Engineer: This site mixes greasy side chains with acidic and basic ones, so a binder must cover hydrophobic surface without stranding charges. The target is a PIN domain-containing protein from Thermococcaceae, and the design is a 74-residue minibinder.

Target sequence: MKVVLDTNVVLAALIKPEGLSALLIKALDGERLINFTSEDALDELTLKIGLLAEKGKISPGWEETLAHFLRGSEIVSPSTSFNLCRDPDDNKWLEISYEAGAGYILTWDDDLLSLRNEEKAVKLGNHEVKILKPLEFYREILKSKC

Starting binder: MEDFVERFREMYRRAVEIRDRLSGSMSEEELKAYGRQAVREAPRFFVKNFSEMSKSEKKEILLLIEELIDIFFQ

A model of the two together, with the target as the first chain:
Amino acid sequence: MKVVLDTNVVLAALIKPEGLSALLIKALDGERLINFTSEDALDELTLKIGLLAEKGKISPGWEETLAHFLRGSEIVSPSTSFNLCRDPDDNKWLEISYEAGAGYILTWDDDLLSLRNEEKAVKLGNHEVKILKPLEFYREILKSKC
Amino acid sequence: MEDFVERFREMYRRAVEIRDRLSGSMSEEELKAYGRQAVREAPRFFVKNFSEMSKSEKKEILLLIEELIDIFFQ
């Protein structure tokens, strides 16, 4: 199962290690559940981790959670551009999903969530991806299949 | 200039060497506790230096982090 976690989902796991985002990251085994990312996404993530650490906003042990995220993630280099999001910086999540063939994007971002149809999906050329909140993914995809 | 990959490889070799010397005397829980302590530096190094790494260095360092986690936290 191929997923794309946006930056804020990952940051939430570093802030609240007992939360759902951290649970999902610990479930990334690189085989049955694998995350896909890009250099642009990791640039944003590492910058924001540095800022949150300066403010004392991340919890102790964030290093282990980040290590599990990185271990369960693969870098892709998107070659196809999309311009569907109101915020152009959000298009990278669609581009990563398309490049990797990922079935799910996990996010709380309304710009991304607004793109989905009645089946919570968006069509990207010949690829289709569901855009889900972390709780929707847990309940509708992971829990329903167990 | 700093060789990021060589520094990571040295962290990796040191962690594996220590694990191999101690693995026969450790429980699974003790090994995981050692693993957390021994590999904590890699995510800090990654966050601090990511923007300065080349594309190939980023990929190689991620493979080394993956190997460290598989050894200690599988």

Analyst: All structures and binding effects here are computed, not measured. The binder's second and third helices face a mostly helical patch of the target. Mutations always refer to the binder, and each round modifies the template, the best design so far.

Engineer: Round one is Arg40Tyr, Lys58His and Glu66Trp. Arg40 rests on target Glu63, Lys58 forms a salt bridge with target Glu39, and Glu66 grazes target Arg71. Do these push predicted affinity up or down?

Analyst: Far down, with no reliable docking arrangement. Removing two positive charges beside target acids may hurt, though the bulky tryptophan could also contribute.

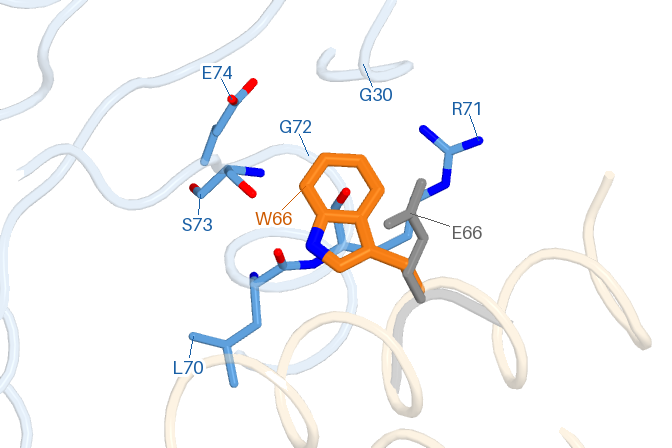
Glu66Trp is overlaid on the template's pose near target Leu70 and Arg71, with the old side chain gray, the new orange and target residues blue. The close-ups each come from a single predicted structure, whose polar contacts are dashed; the text goes by what most predictions agree on, which may be fewer bonds.

Engineer: Leu62 lies against target Leu70 and Ile75. Is Leu62Lys predicted to enhance affinity, reduce it or leave it alone?

Analyst: Enhance it, so this becomes the template. Lysine keeps both contacts and adds hydrogen bonds to the backbone of target Leu70 and Ser73. Its carbon chain probably stands in for leucine while its amine reaches backbone carbonyls.

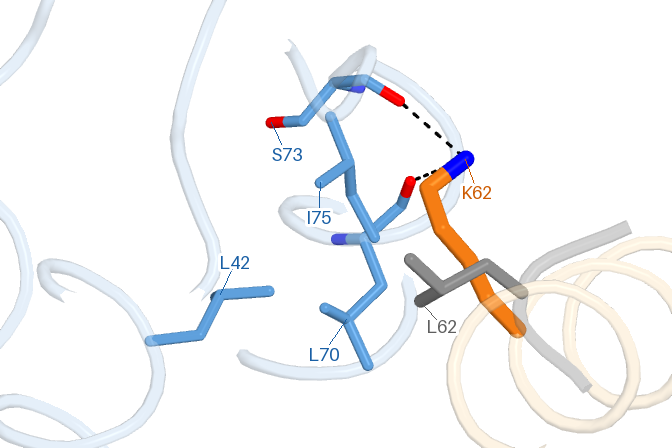
Leu62Lys is shown with target Leu42, Leu70, Ser73 and Ile75.

Engineer: Lys32 has no lasting target contact, Ser51 brushes target Asp43, and Glu66 now leans on target Arg71. Which way does predicted affinity move with Lys32Arg, Ser51Pro and Glu66Asp?

Analyst: Downward. Pro51 meets target Thr46 and Leu47, but binder Lys55 loses a hydrogen bond to target Ser77, and binder Lys58 switches its salt bridge from target Glu39 to Asp43. Proline may distort the helix, though it is not tested alone.

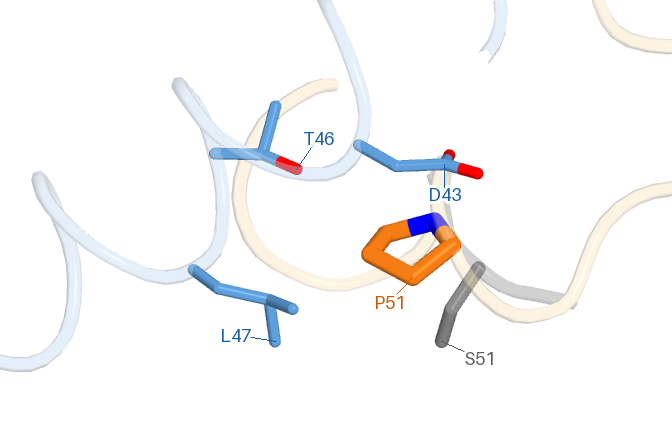
Ser51Pro is shown with target Asp43, Thr46 and Leu47.

Engineer: Arg40 touches target Glu63, Glu66 target Arg71, and Ile69 target Ala67 and Arg71. Is a variant with Arg40Pro, Glu66Leu and Ile69Thr expected to outperform the template?

Analyst: No, it underperforms badly. Pro40 still meets target Glu63, but Leu66 and Thr69 hardly reach the target. Thinner packing around target Arg71 and a proline within a helix are both plausible costs.

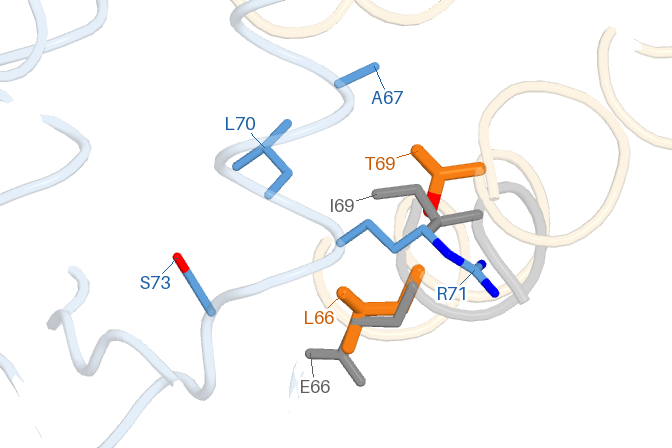
Ile69Thr and Glu66Leu are shown near target Ala67, Leu70 and Arg71, with the old binder overlaid on the new pose.

Engineer: Next come Arg36Lys, Val47Ser and Glu66Asp. Arg36 skims target Glu64, Val47 nestles against target Thr46, Ile49 and Trp62, and Glu66 meets target Arg71. Does predicted binding go down?

Analyst: Yes, steeply, and no dependable pose emerges. I suspect serine is too small and polar for that hydrophobic patch, but the three effects cannot be separated.

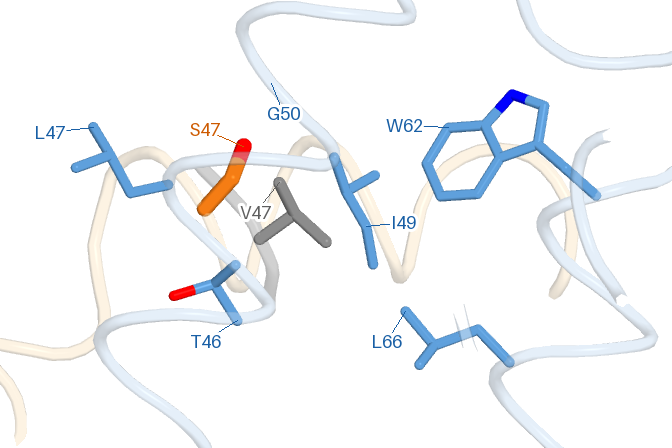
Val47Ser is overlaid on the template's pose near target Thr46, Ile49 and Trp62.

Engineer: Phe46 covers target Thr46 and Leu70. Does Phe46Glu alone push modelled affinity up or down?

Analyst: Sharply down, leaving the binder without a credible placement. Glutamate probably gives up the ring's packing and puts a charge against leucine, where nothing compensates for shedding water.

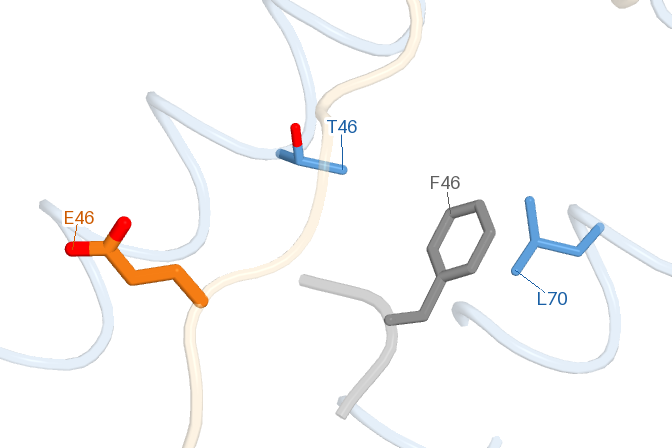
Phe46Glu is overlaid on the template's pose beside target Thr46 and Leu70.

Engineer: Ser51 grazes target Asp43, Lys55 contacts target Glu39 and Ser77, and Lys62 bonds to the target backbone. How would you categorise the prediction for Ser51Ala, Lys55Val and Lys62Met?

Analyst: Strongly affinity-reducing. Ala51 has no lasting contact and Val55 scarcely reaches target Glu39. Met62 still packs against target Leu70 and Ile75, but both lysines' hydrogen bonds vanish, suggesting that packing cannot replace them.

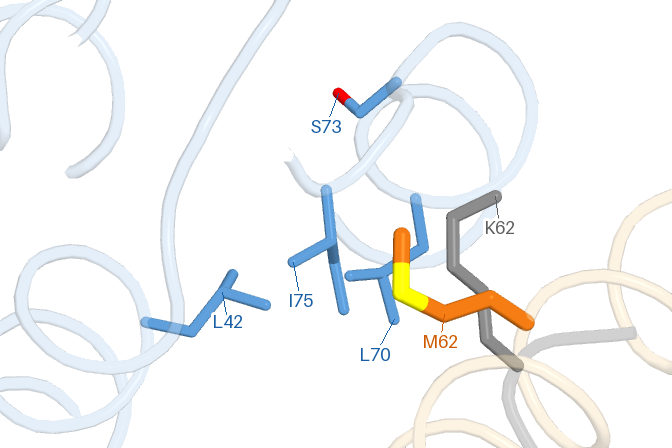
Lys62Met is shown with target Leu70, Ser73 and Ile75.

Engineer: Lys59 only just reaches target Ile75. Where does predicted affinity go with Lys59Glu?

Analyst: Downward. Glu59 makes no steady contact. So faint a lost touch explains little, but added negative charge may be unwelcome near this acidic surface.

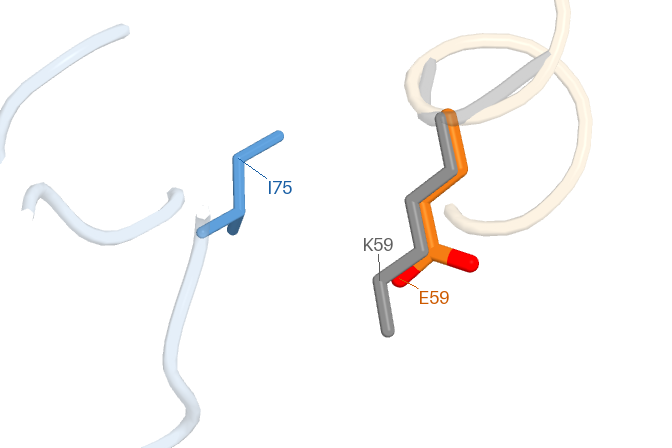
Lys59Glu is shown with target Ile75.

Engineer: Arg44 lies on target Trp62 and pairs with target Glu63, Val47 sits by target Ile49 and Trp62, and Glu66 by target Arg71. Are Arg44Ile, Val47Ile and Glu66Arg together predicted to beat the template?

Analyst: No, they fall far short, with no trustworthy pose. Possible causes are the missing salt bridge, crowding from Ile47, and repulsion between binder Arg66 and target Arg71.

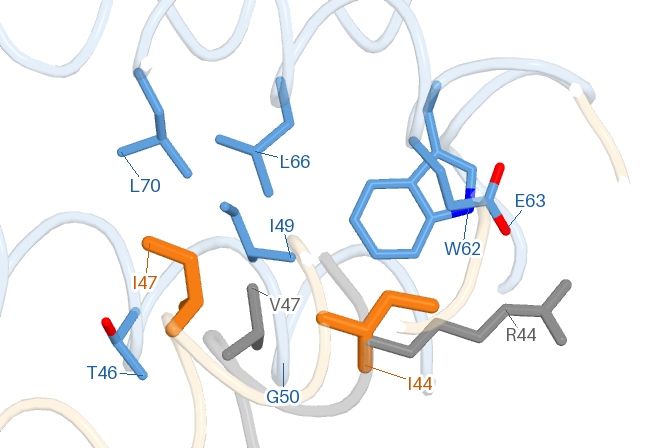
Val47Ile and Arg44Ile are shown near target Ile49, Trp62 and Glu63.

Engineer: Phe50 spans target Leu42, Asp43 and Thr46, Lys62 bonds to the target backbone, and Glu66 touches target Arg71. After Phe50Gln, Lys62Asn and Glu66Asp, does expected binding drop?

Analyst: Yes, heavily, and the docking becomes uncertain. Glutamine lacks the ring's broad nonpolar face, and asparagine is probably too short to do lysine's job.

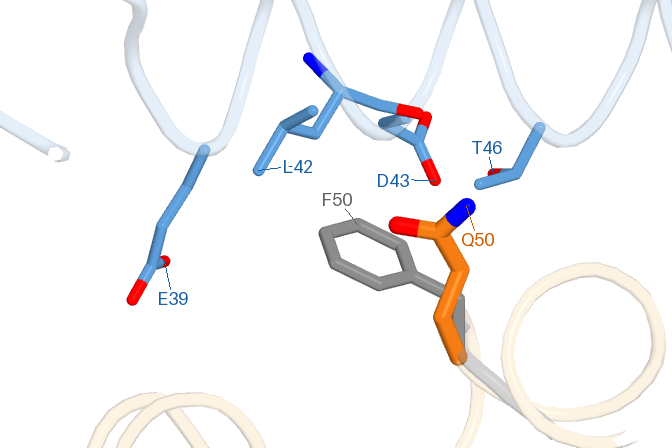
Phe50Gln is overlaid on the template's pose near target Leu42, Asp43 and Thr46.

Engineer: Val39 lightly touches target Glu64 and Ala67, Arg40 rests on target Glu63, and Lys59 skims target Ile75. Do Val39Glu, Arg40Phe and Lys59Tyr send predicted affinity up or down?

Analyst: A long way down, without a convincing bound arrangement. Adding an acid and removing a base beside target Glu63 and Glu64 likely creates repulsion.

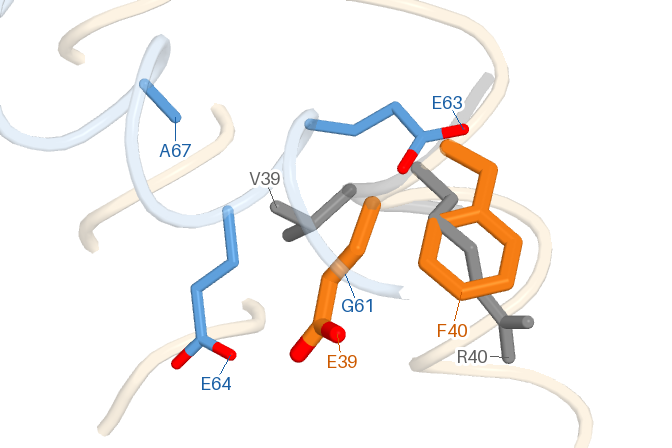
Arg40Phe and Val39Glu are shown near target Glu63, Glu64 and Ala67.

Engineer: In the template, Pro43 packs against target Glu63, Lys55 contacts target Glu39 and Ser77, and Lys59 grazes target Ile75. Which category do the predictions give Pro43Val, Lys55Arg and Lys59Leu?

Analyst: Affinity-enhancing, and all three carry forward. Val43 touches target Trp62, Glu63, Leu66 and Ala67. Arg55 keeps the hydrogen bond to Ser77 and adds a salt bridge with Glu39, while Leu59 settles onto Ile75. Binder Arg40 also pairs with target Glu64. Fuller packing and charge pairing probably outweigh a little contact lost elsewhere, but no single mutation can take the credit.

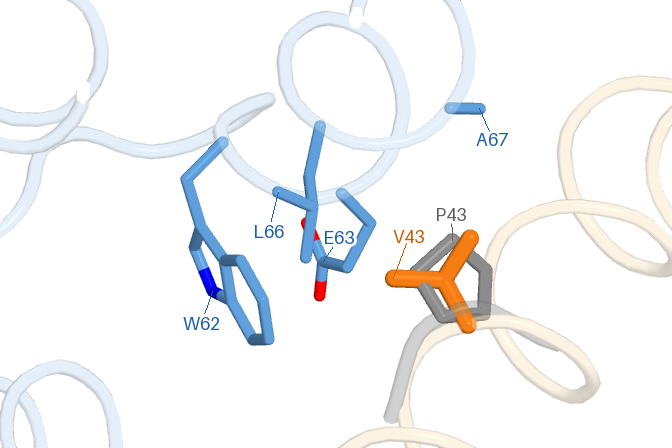
Pro43Val is shown with target Trp62, Glu63, Leu66 and Ala67.

Engineer: Arg44 engages target Trp62 and Glu63, Phe50 covers target Leu42, Asp43 and Thr46, and Ser51 brushes that aspartate. Which direction is predicted for Arg44Ala, Phe50Leu and Ser51Pro?

Analyst: Steeply downward, with no well-defined complex. Two large contact residues shrink and a proline enters the helix, and any of these could be responsible.

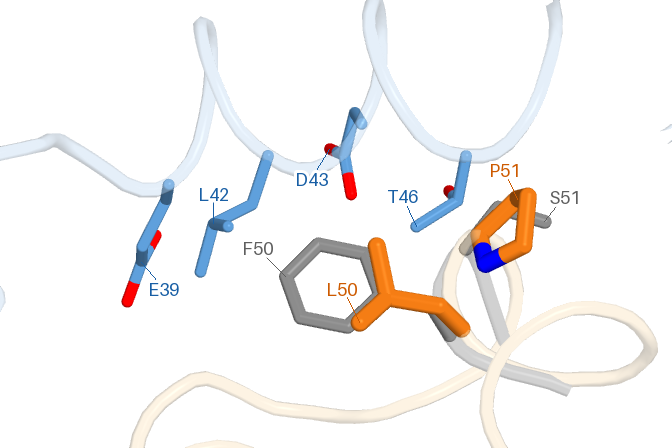
Phe50Leu and Ser51Pro are shown near target Leu42, Asp43 and Thr46.

Engineer: Arg36 now rests on target Glu64, Glu66 on target Arg71, and Phe72 has no regular target partner. Should Arg36Gln, Glu66Asp and Phe72Leu outperform the template in the model?

Analyst: Yes, and this variant becomes the template. Asp66 forms a salt bridge with target Arg71, Gln36 eases away from target Glu64, and Leu72 stays off the interface. The shorter acid may position its charge better. However, it also appears in three losing variants, so its own contribution remains uncertain.

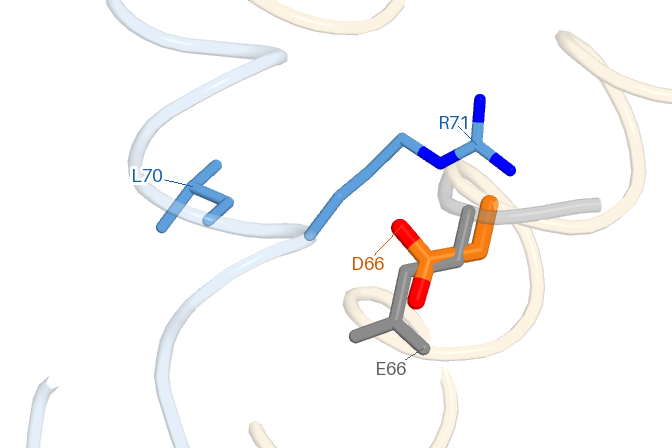
Glu66Asp is shown with target Leu70 and Arg71.

Engineer: Val43 sits among target Trp62, Glu63, Leu66 and Ala67, Phe50 spans target Leu42, Asp43 and Thr46, and Arg55 bonds to target Glu39 and Ser77. Does predicted binding fall with Val43Thr, Phe50Ile and Arg55Met?

Analyst: Yes, considerably. Thr43 loses target Trp62 and Ala67, and Ile50 loses Asp43. Met55 packs against target Glu39 and Ile75 but makes neither polar bond. The losses probably add up.

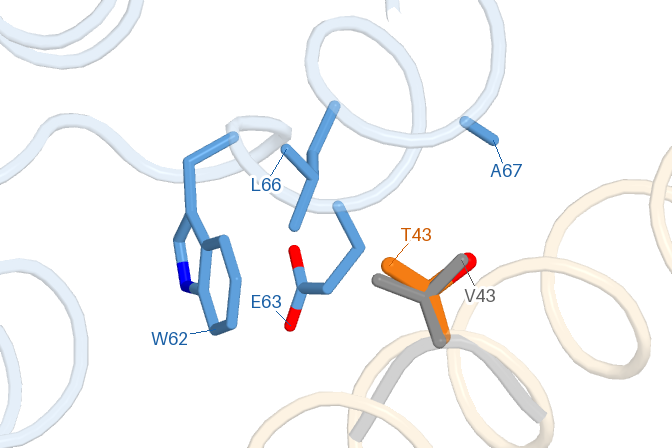
Val43Thr is shown with target Trp62, Glu63, Leu66 and Ala67.

Engineer: Val47 contacts target Thr46, Ile49 and Trp62. Does Val47Tyr push computed affinity up or down?

Analyst: Far down. Tyrosine keeps those partners, but binder Val43 loses target Trp62, Lys58 its salt bridge to target Asp43, and Lys62 its packing on target Leu70. The big ring seems to wedge the surfaces apart.

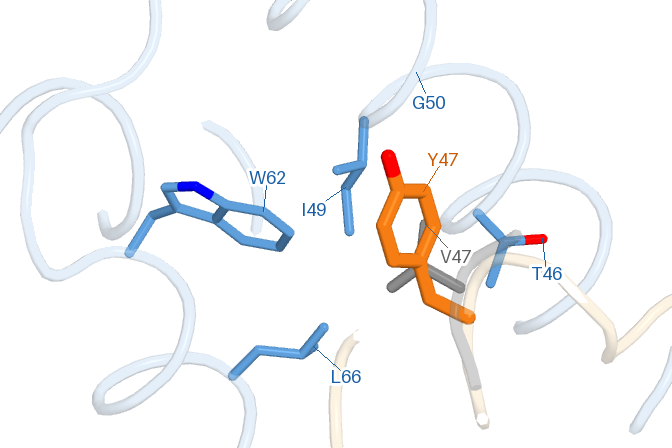
Val47Tyr is shown with target Thr46, Ile49 and Trp62.

Engineer: Lys32 makes no sustained target contact. How would you classify the predicted effect of Lys32Arg alone?

Analyst: Roughly affinity-neutral, so the template stays. Arginine keeps the charge and is likewise out of contact. With Asp66 also tolerated, this makes Ser51Pro the likeliest culprit in round three.

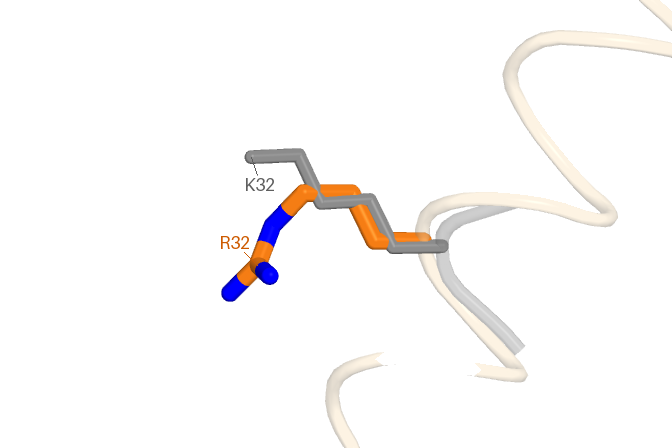
Lys32Arg is shown with no target residue close enough to draw.

Engineer: Arg55 pairs with target Glu39, Leu59 rests on target Ile75, and Lys62 bonds to the backbone of target Leu70 and Ser73. Where does modelled affinity move with Arg55Asp, Leu59Phe and Lys62Ile?

Analyst: Sharply downward, and no pose is dependable. Asp55 would face another acid, and isoleucine's side chain cannot hydrogen-bond, so both are plausible causes.

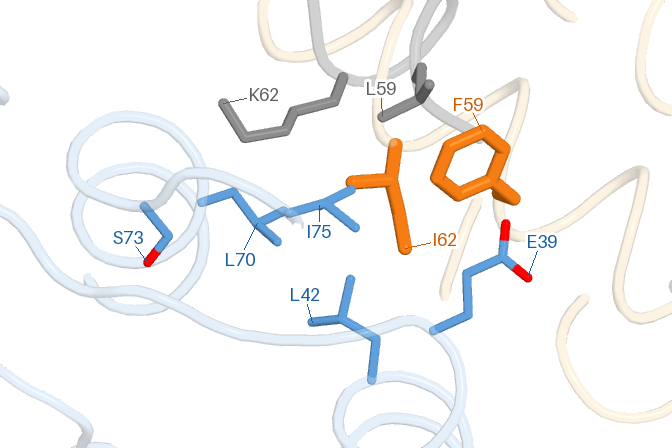
Lys62Ile and Leu59Phe are shown near target Leu70, Ser73 and Ile75.

Engineer: Lys62 holds those backbone bonds, Ile69 leans on target Arg71, and Asp70 forms a salt bridge with it. Are Lys62Ser, Ile69Tyr and Asp70Arg expected to outperform the template?

Analyst: No, they do much worse. Tyr69 gains a hydrogen bond to target His68, but Ser62 merely grazes target Ile75, and Arg70 has no stable partner. One new bond apparently cannot repay the lost backbone bonds and salt bridge.

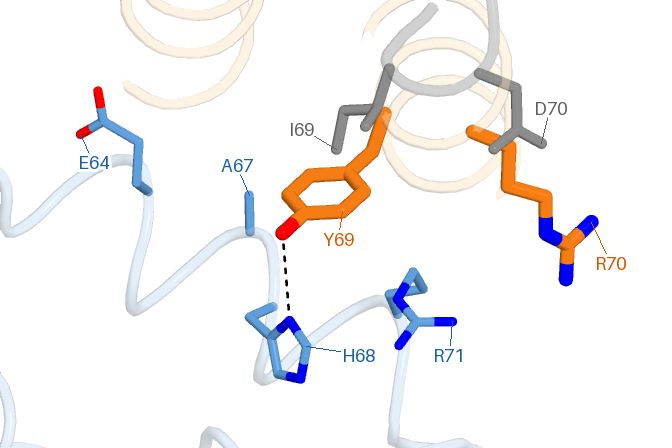
Ile69Tyr and Asp70Arg are shown near target Ala67, His68 and Arg71.

Engineer: Which design comes out best, and what does this target want?

Analyst: The round fourteen design, with far better predicted binding than the start and a confidently modelled interface. It carries Arg36Gln, Pro43Val, Lys55Arg, Lys59Leu, Leu62Lys, Glu66Asp and Phe72Leu.

Final binder: MEDFVERFREMYRRAVEIRDRLSGSMSEEELKAYGQQAVREAVRFFVKNFSEMSRSEKLEIKLLIDELIDILFQ

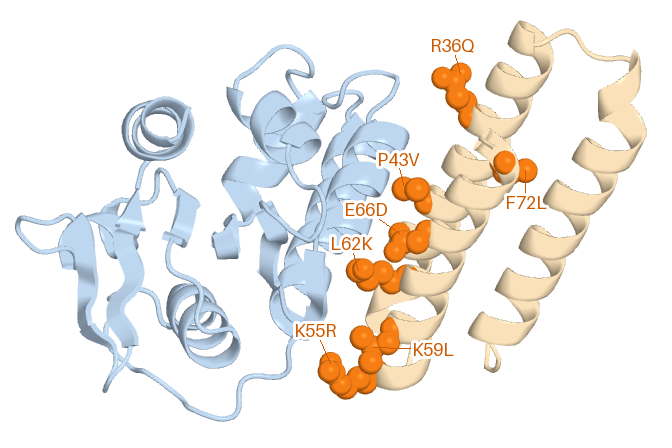
The final complex shows the target pale blue, the binder pale orange and the changed side chains as orange spheres.

Analyst: The predictions favor a snug hydrophobic centre: compact binder Val43 and Val47 against target Trp62, Phe46 on target Leu70, and Phe50 over target Leu42 and Thr46. Binder Leu59 and Ile69 extend the packing to target Ile75 and Arg71. Binder position 62 prefers lysine, long enough to pack and still hydrogen-bond to the target backbone.

Around that centre, they favor complementary charges: binder Arg40 and Arg44 for target Glu64 and Glu63, Arg55 and Lys58 for target Glu39 and Asp43, and Asp66 and Asp70 for target Arg71.

Single mutations argue against glutamate at binder positions 46 and 59, and against a bulky ring at 47. Combined mutations suggest, less firmly, avoiding new helix prolines, smaller or polar replacements in the centre, and like charges facing each other.